A binder at this site on an ABM domain-containing protein from Planctomycetia had to suit two kinds of surface at once. A helical stretch offered polar and charged side chains beside an aromatic ring and prolines, while the neighboring strand mixed acidic and hydrophobic side chains along a backbone open to hydrogen bonding.

Target sequence: MICLAVTFVIKPASEDRAADCFRRLMEHSQSEPGCRMYLFHRCPTDPRKFFVYEQYDDEDALQAHNNSAHYAHYVRQELPPLVESVDLEKYVPL

Starting nanobody sequence: EVQLVESGGGLVQAGGSLRLSCAASGSIKKIIYVGWYRQAPGKQRVVVASISDDGSTYYSNSVKGRFTISRDNAKNTVYLQMNSLKPEDTAVYYCWLLAQNSKPYWGQGTQVTVSS

Predicted complex (target, then binder):
């Protein structure tokens, strides 16, 4: 099982558009057979800060996510102009 | 403080090949994602290919099987090998880099022109 912890900081004035992208990305990602968890969060004290926790069965499941149509549309096309920074960390469960 | 410089663009006949390079300089943290985007005249900038920190690749349907993205970590350089070029591939090609805890960076663009 592969776990990802990803924090996004969004450019000022882009927060609502990014939130819509994140919500739609979450809905599609949760439908992936190999995706065990995909949950976006918004920071309660910084409206530009978002966090997603992701779990995948294995490397093939993560690859399927990265090559999905929804990943291409939201992560590779829609989100890049909205993002100020990203922090991505990879984990395995204990 | 990252600077991206694309090179390798030019004029080529349909069916030909080009290799684009994107050299990154400055204090580069762990790279999360490097991608190639292109913008044809009067159109939006769209993703072409990308490579993630674990080496996994993505290709848009229009270039899949013809283009290959690769990277040389020792040189902080990402390549786009473009084979079987078509006039529809004519665009300005941009490199885009995302690193840990930093803003995304765009290169200046390199022109690719494919003549029939």
């Amino acid at each position: 099982m592969i776990c990802l912890a990803v924090t996004f900081v969004i450019k000022p004035a882009s927060e609502d558009r990014a939130a819509d992208c994140f919500r739609r990305l979450m809905e599609h990602s949760q439908s992936e057979p190999g995706c065990r968890m995909y949950l976006f969060h918004r920071c309660p004290t910084d409206p530009r800060k978002f966090f997603v926790y992701e779990q995948y069965d294995d490397e093939d499941a993560l690859q399927a996510h990265n090559n999905s149509a929804h990943y291409a549309h939201y992560v590779r096309q829609e989100l890049p102009p909205l993002v100020e920074s990203v922090d991505l960390e990879k984990y395995v469960p204990l | 403080e990252v600077q991206l410089v694309e090179s390798g663009g030019g004029l080529v006949q349909a069916g030909g090949s080009l290799r684009l390079s994107c050299a990154a300089s400055g204090s580069i943290k762990k790279i999360i994602y490097v991608g190639w985007y292109r913008q044809a005249p009067g159109k939006q900038r769209v993703v072409v290919a990308s490579i993630s920190d674990d080496g996994s690749t993505y290709y848009s349907n229009s270039v899949k099987g013809r283009f290959t993205i690769s990277r040389d970590n020792a040189k902080n350089t990402v390549y786009l090998q473009m084979n079987s070029l078509k006039p529809e591939d004519t665009a300005v090609y941009y490199c885009w880099l995302l690193a840990q805890n930093s803003k995304p960076y765009w290169g200046q663009g390199t022109q690719v022109t494919v003549s029939s």

All structures and binding effects described here were computed, and none was measured. Numbering runs sequentially along each chain and follows no antibody scheme.

In the starting model, the nanobody's CDR3 lay along the target strand from E84 to L88, while CDR1, CDR2 and framework residues gathered around target R76. Each trial was made on the best design so far, called the reference, and compared with it. Substitutions always refer to the binder.

Trial 1, Y58S+L98Y, ranked far lower than the reference. In CDR2, Y58 had rested against target A72 and R76, and in CDR3, L98 had met target V86. The variant could not be placed reliably. Removing a ring from the helix and adding one beside the strand might each have spoiled the fit.

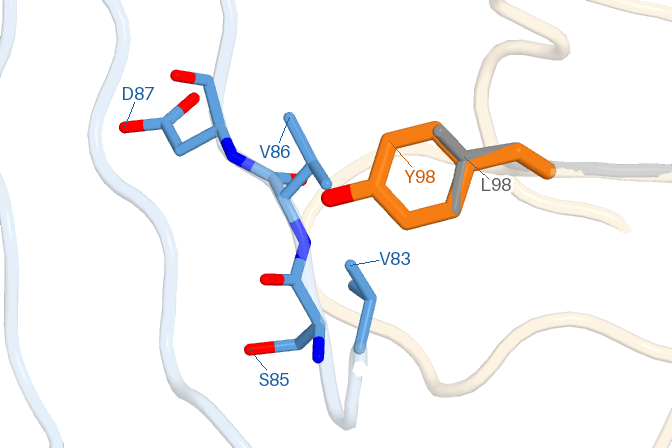
L98Y, laid onto the earlier design's pose near target V83, S85, V86 and D87, with the old side chain gray, the new one orange and target residues blue. The close-ups each come from a single predicted structure, whose polar contacts are dashed; the description keeps to bonds found in a majority of the models.

Trial 2, S50E+A99K, also scored far below the reference. S50 in CDR2 had hydrogen-bonded to target R76, while A99 in CDR3 only grazed target V86. Glutamate might seem a natural partner for arginine, but no dependable binding arrangement emerged. Either longer, charged side chain may have lacked room.

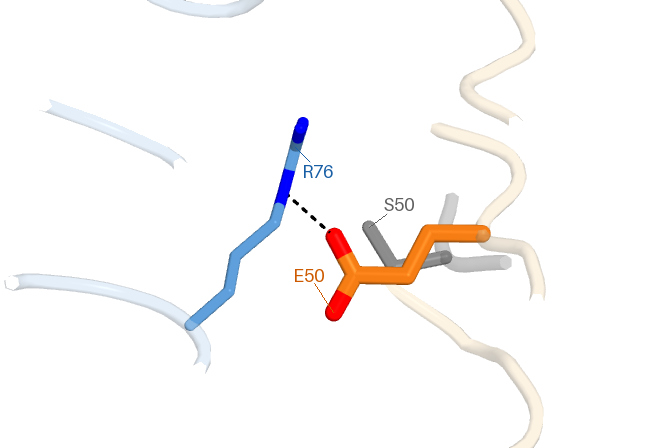
S50E beside target R76.

In trial 3, S50N+Q100M+S102E was predicted to impair binding severely. Q100 in CDR3 had hydrogen-bonded to target D87 and the L88 backbone, which a methionine side chain cannot do. E102 put a negative charge near acidic target E84, and the partner of target R76 changed too. With the modelled complex uncertain, these explanations remained conjecture.

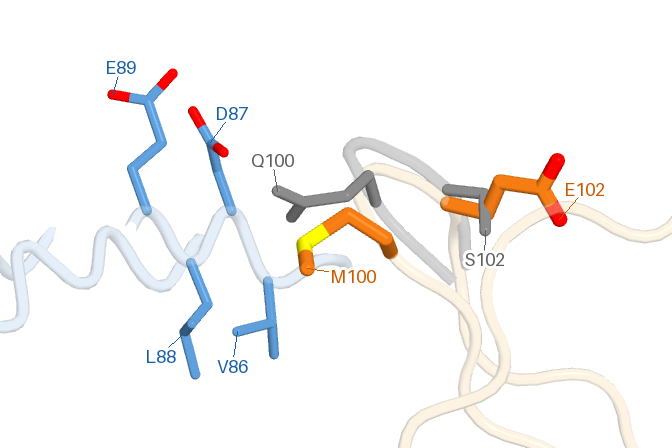
Q100M and S102E with target V86, D87, L88 and E89.

Trial 4, N101G+P104L, ranked lower. N101 had paired its backbone with target V86 and leaned on D87, while P104 sat against target V83 and E84. Both substitutions could have loosened CDR3, although the variant's position was too uncertain to show this.

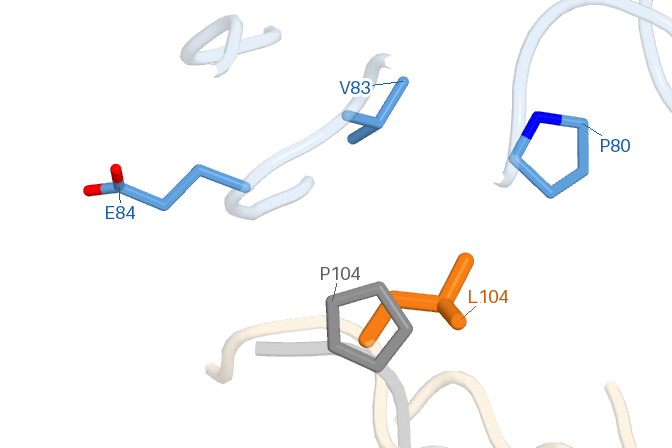
P104L near target P80, V83 and E84.

Trial 5, Y33F+Q100N, scored about level with the reference and was not kept. Without its hydroxyl, the CDR1 ring at 33 shifted from target R76 to V75. The shorter N100 gave up target D87 but still reached L88 and hydrogen-bonded to its backbone. Binder V47 gained contact with target Q77, and binder D54 no longer sat near the like charge of target E59. Gains and losses apparently balanced.

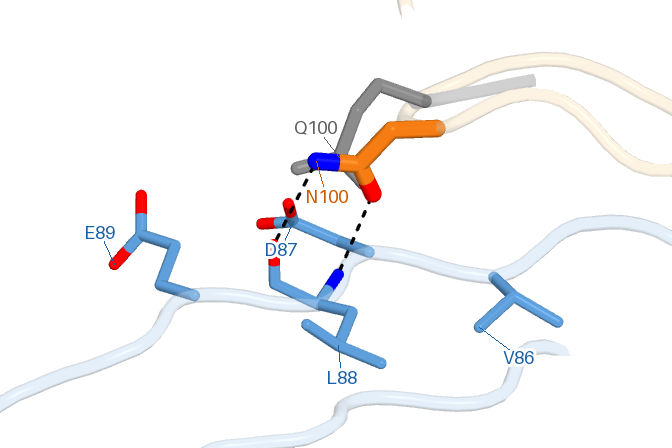
Q100N alongside target V86, D87, L88 and E89.

In trial 6, Y58F+S102H was expected to hurt binding. The ring that had covered target A72 and R76 lost its hydroxyl, and a bulkier histidine replaced a serine at the fringe of target E84 to V86. No trustworthy placement was found, leaving the cause open.

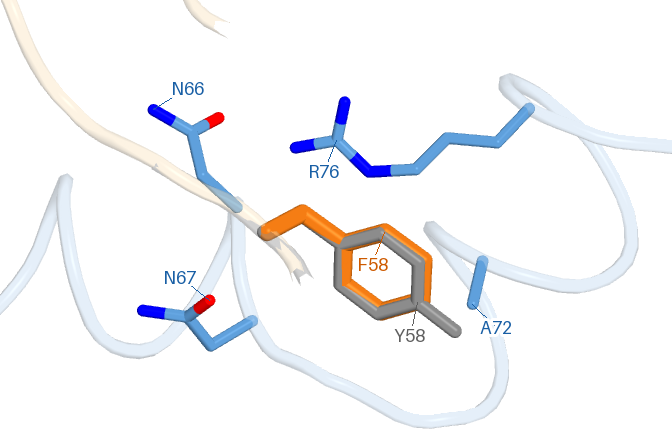
Y58F, laid onto the earlier design's pose, with target N66, N67, A72 and R76.

Trial 7, L98W+Q100H, was computed to be unfavorable. Rings replaced the leucine on target V86 and the flexible glutamine that had bonded to target D87 and L88. The new contacts could not be established, but crowding along the strand was plausible, as with tyrosine at 98.

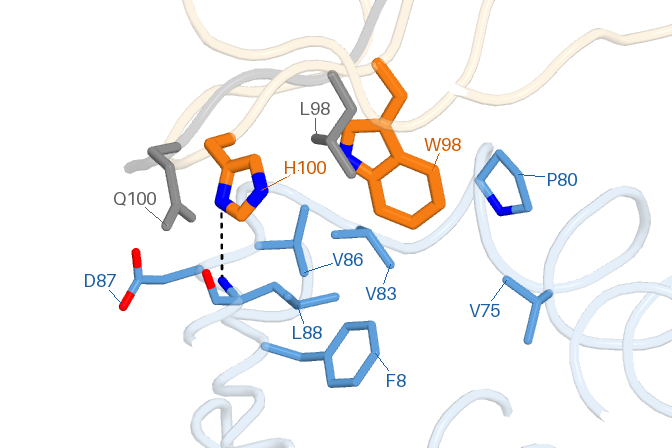
Q100H and L98W among target F8, V75, P80, V83, V86, D87 and L88.

Trial 8, Y33F+S56E, left the ranking essentially unchanged and was set aside. F33 lay against target Y71 instead of R76. In CDR2, S56 had only brushed target Q63 and N66, whereas E56 rested on both and hydrogen-bonded to N66 and N67. The extra bonds brought no net predicted gain, perhaps because they only replaced bonds to water.

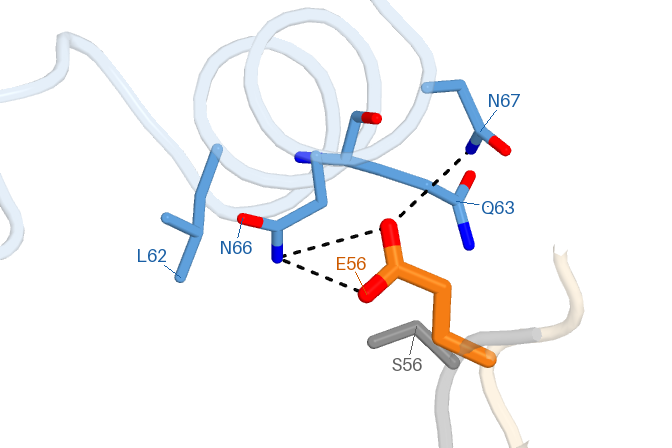
S56E near target L62, Q63, N66 and N67.

Trial 9, Y33F+S50Y+Y58I, scored far below the reference. All three positions had touched target R76, and the variant had no credible docked arrangement. Since Y33F had been tolerated in other combinations, suspicion fell on the added bulk at 50 and the missing ring at 58.

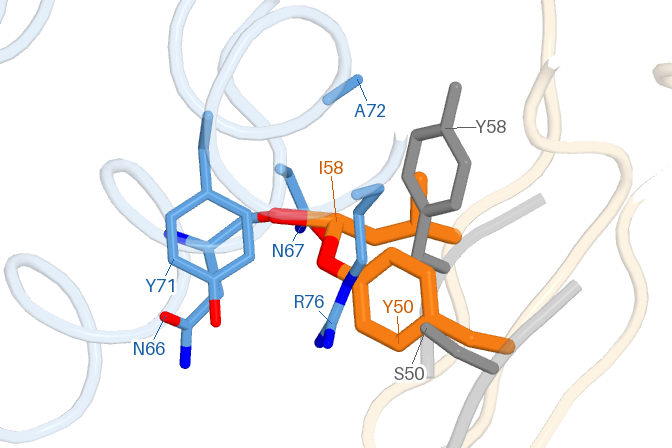
Y58I and S50Y with target N66, N67, Y71, A72 and R76.

Trial 10, N101K+P104A, ranked far higher and became the reference. Unlike proline, alanine has a backbone NH to donate, and A104 formed a backbone hydrogen bond with target E84. K101 lost the backbone bond to target V86 but lay against D87, bringing positive charge to an acidic stretch. Framework Y37 and W106 gained contact with target P80, and V47 with Q77, while Q100 eased away from the L88 side chain. Better strand pairing and charge matching were both plausible causes, and the trial did not separate them.

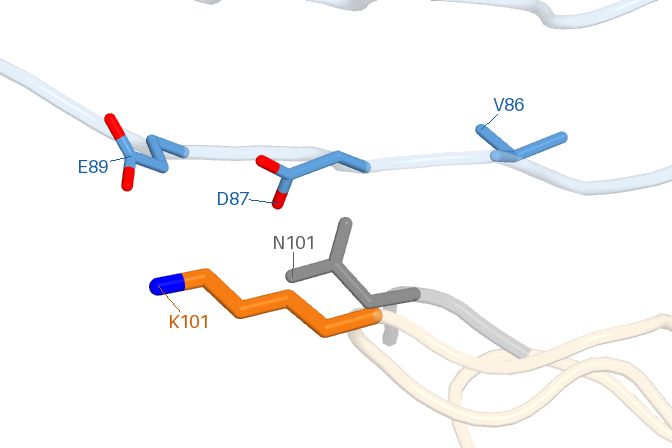
N101K beside target V86, D87 and E89.

In trial 11, I32L+Y33F+Q100N was predicted to improve binding, and all three were carried forward. L32 in CDR1, like the isoleucine, touched target V86 and L88 only lightly, and F33 stayed on R76. N100 traded the bond to target D87 for closer contact with L88, keeping the bond to its backbone. Binder K101 regained backbone pairing with target V86. Y33F+Q100N had been neutral earlier, so the gain may have depended on L32 or on the altered CDR3.

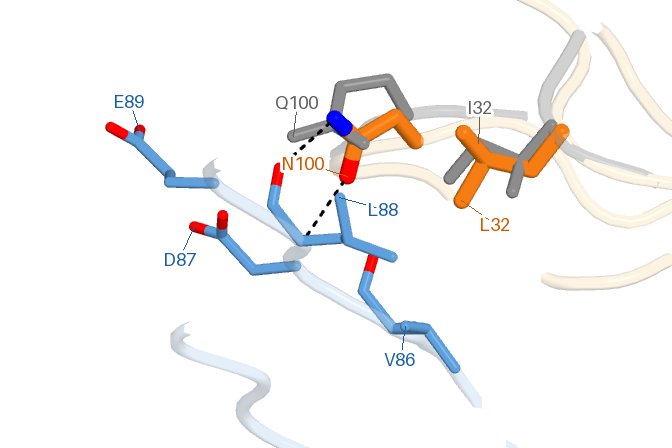
Q100N and I32L with target V86, D87, L88 and E89.

Trial 12, I31L+T57L, scored above the reference and replaced it. Neither residue at 31 in CDR1 held a lasting target contact, and L57 in CDR2 merely skimmed target N67. The new contacts arose elsewhere: binder F33 and S52 settled against target Y71, and binder D54 hydrogen-bonded to target N66. The leucines may therefore have acted indirectly, by adjusting the loops.

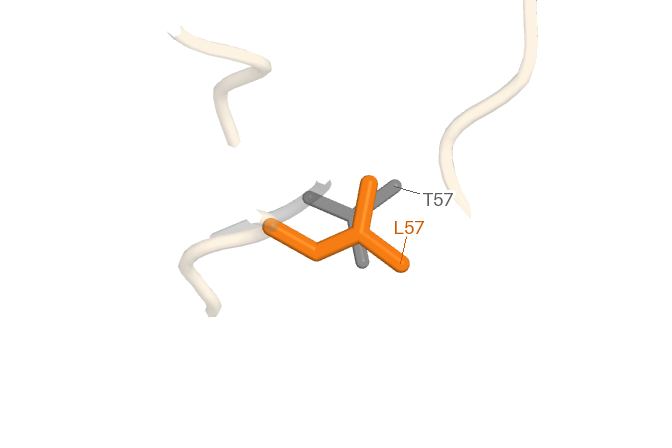
T57L, with no target residue close enough to be drawn.

Trial 13, S50Y+K103L, was computed to be strongly unfavorable. Y50 pressed against target R76 without the serine's hydrogen bond. Binder V47 lost contact with R76, and F33 and S52 lost target Y71, suggesting that the large ring pushed its neighbors off the helix. L103 in CDR3 touched target E84 more fully than the lysine had, but removed a positive charge beside that acid.

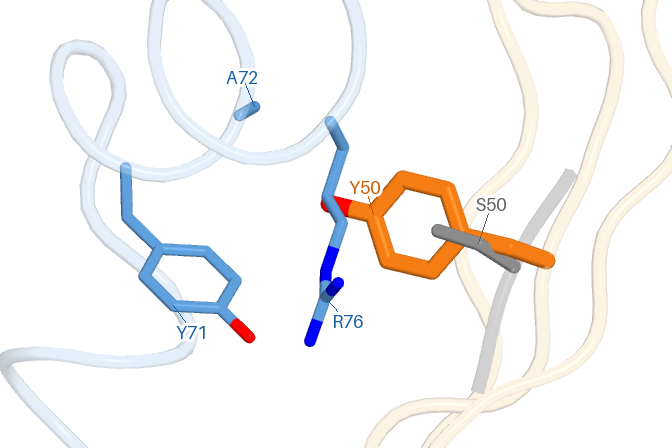
S50Y against target Y71, A72 and R76.

Trial 14, S56W+W96I, ranked far lower. W56 rested on target N67, but I96 in CDR3 kept only a trace of the tryptophan's contact with target P80. Binder F33 moved from target Y71 and R76 to P80, Y37 reached P81, and S52 left Y71. The binder appeared to have slid, possibly because it lacked a broad ring against the proline or had gained one at 56.

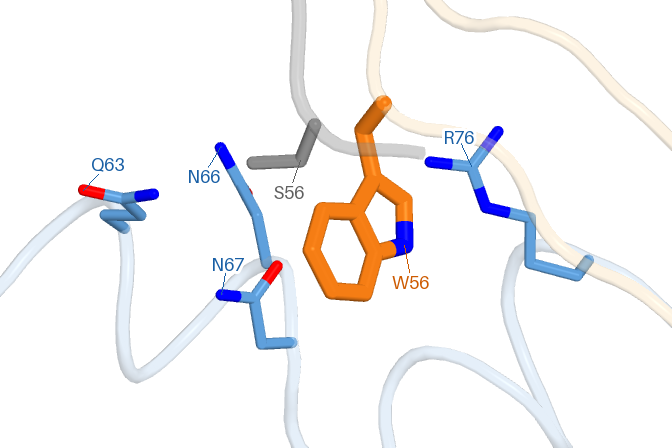
S56W near target Q63, N66, N67 and R76.

In trial 15, L32Y+Y58L+S102T was expected to hurt binding greatly. In the reference, L32 nestled against target V86 and L88, whereas Y32 found no stable contact. L58 retained target R76 but lost A72. New backbone bonds, from T102 to target V86 and from S50 and S56 to R76, evidently did not compensate. Binder N100 also lost its bond to target L88, V47 left R76, and S52 left Y71.

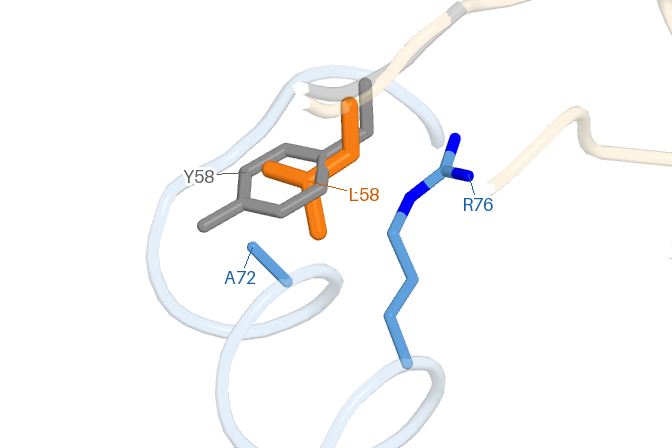
Y58L beside target A72 and R76.

Trial 16, K30N+K103P, scored about the same as the reference, which stayed in place. Position 30 in CDR1 remained clear of the target, and P103 skirted target E84 and S85 just as the lysine had. Neither lysine seemed essential, so lost charge at 103 was an unlikely explanation for trial 13.

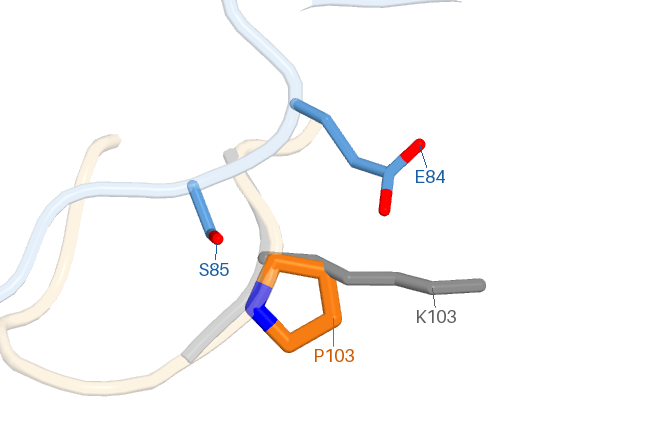
K103P near target E84 and S85.

Trial 17, Y58F+A104P, was predicted to impair binding. F58 kept the tyrosine's contacts with target A72 and R76. Restoring proline preserved contact with target E84 but removed the backbone hydrogen bond, supporting a role for that bond. However, Y58F had also appeared in an earlier unfavorable pair, so the missing hydroxyl could have contributed.

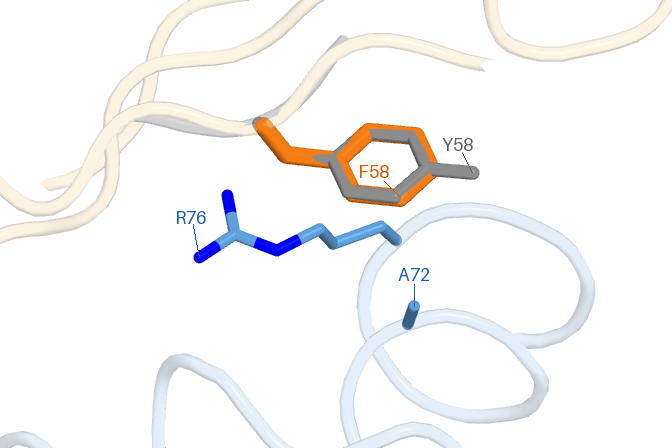
Y58F against target A72 and R76.

Trial 18, L32F+S50T+L57F, ranked lower. F32 held target L88 but lost V86, T50 preserved the hydrogen bond to R76, and F57 lost the faint contact with N67. Binder S52 and D54 drew back from target Y71 and N66, respectively. The larger side chains seemed to fit less snugly, though none could be singled out.

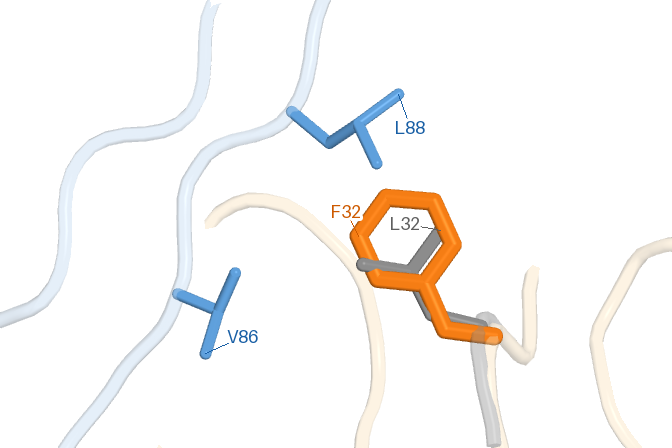
L32F with target V86 and L88.

Trial 19, D54S+S56N, scored below the reference. D54 had touched and hydrogen-bonded to target N66, which the shorter S54 no longer reached. N56 added hydrogen bonds to target N67 and R76, but binder S52 lost Y71. As with glutamate at 56, new polar contacts there did not translate into an overall predicted gain.

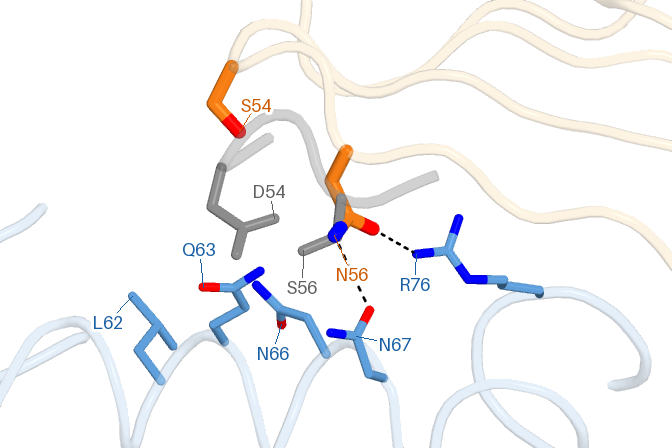
S56N and D54S among target L62, Q63, N66, N67 and R76.

The best design was the one from trial 12, carrying I31L+I32L+Y33F+T57L+Q100N+N101K+P104A. It ranked far higher than the start and had a confidently modelled interface, in which binder K101 also formed salt bridges with target D87 and E89.

Final sequence: EVQLVESGGGLVQAGGSLRLSCAASGSIKKLLFVGWYRQAPGKQRVVVASISDDGSLYYSNSVKGRFTISRDNAKNTVYLQMNSLKPEDTAVYYCWLLANKSKAYWGQGTQVTVSS

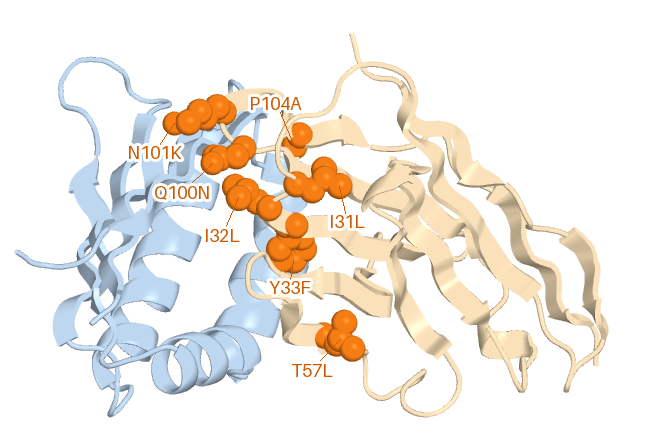
The whole final complex, with the target pale blue, the binder pale orange and side chains that differ from the start as orange spheres.

Along the target strand, the predictions favored a CDR3 that paired through its backbone: alanine at 104 opposite E84, and lysine at 101 opposite V86, with its charge near D87 and E89. Binder N100 supplied an amide for the L88 backbone. Leucines at 32 and 98 covered target V86, with L32 also reaching L88, and every variant with an aromatic at either position ranked lower.

On the helical side, the predictions favored surrounding target R76 with a small serine at 50, rings at 33 and 58, and framework V47. Binder Y37, R45 and V47 supplied hydrogen bonds around target R76 and Q77, W96 and W106 covered P80, F33 and S52 met Y71, and D54 engaged N66. Because substitutions always came in groups, these preferences remained inferences. They argued against enlarging S50, replacing Y58 or W96, shortening D54, restoring proline at 104, or adding contacts at 56 at the expense of the fit around target Y71 and R76.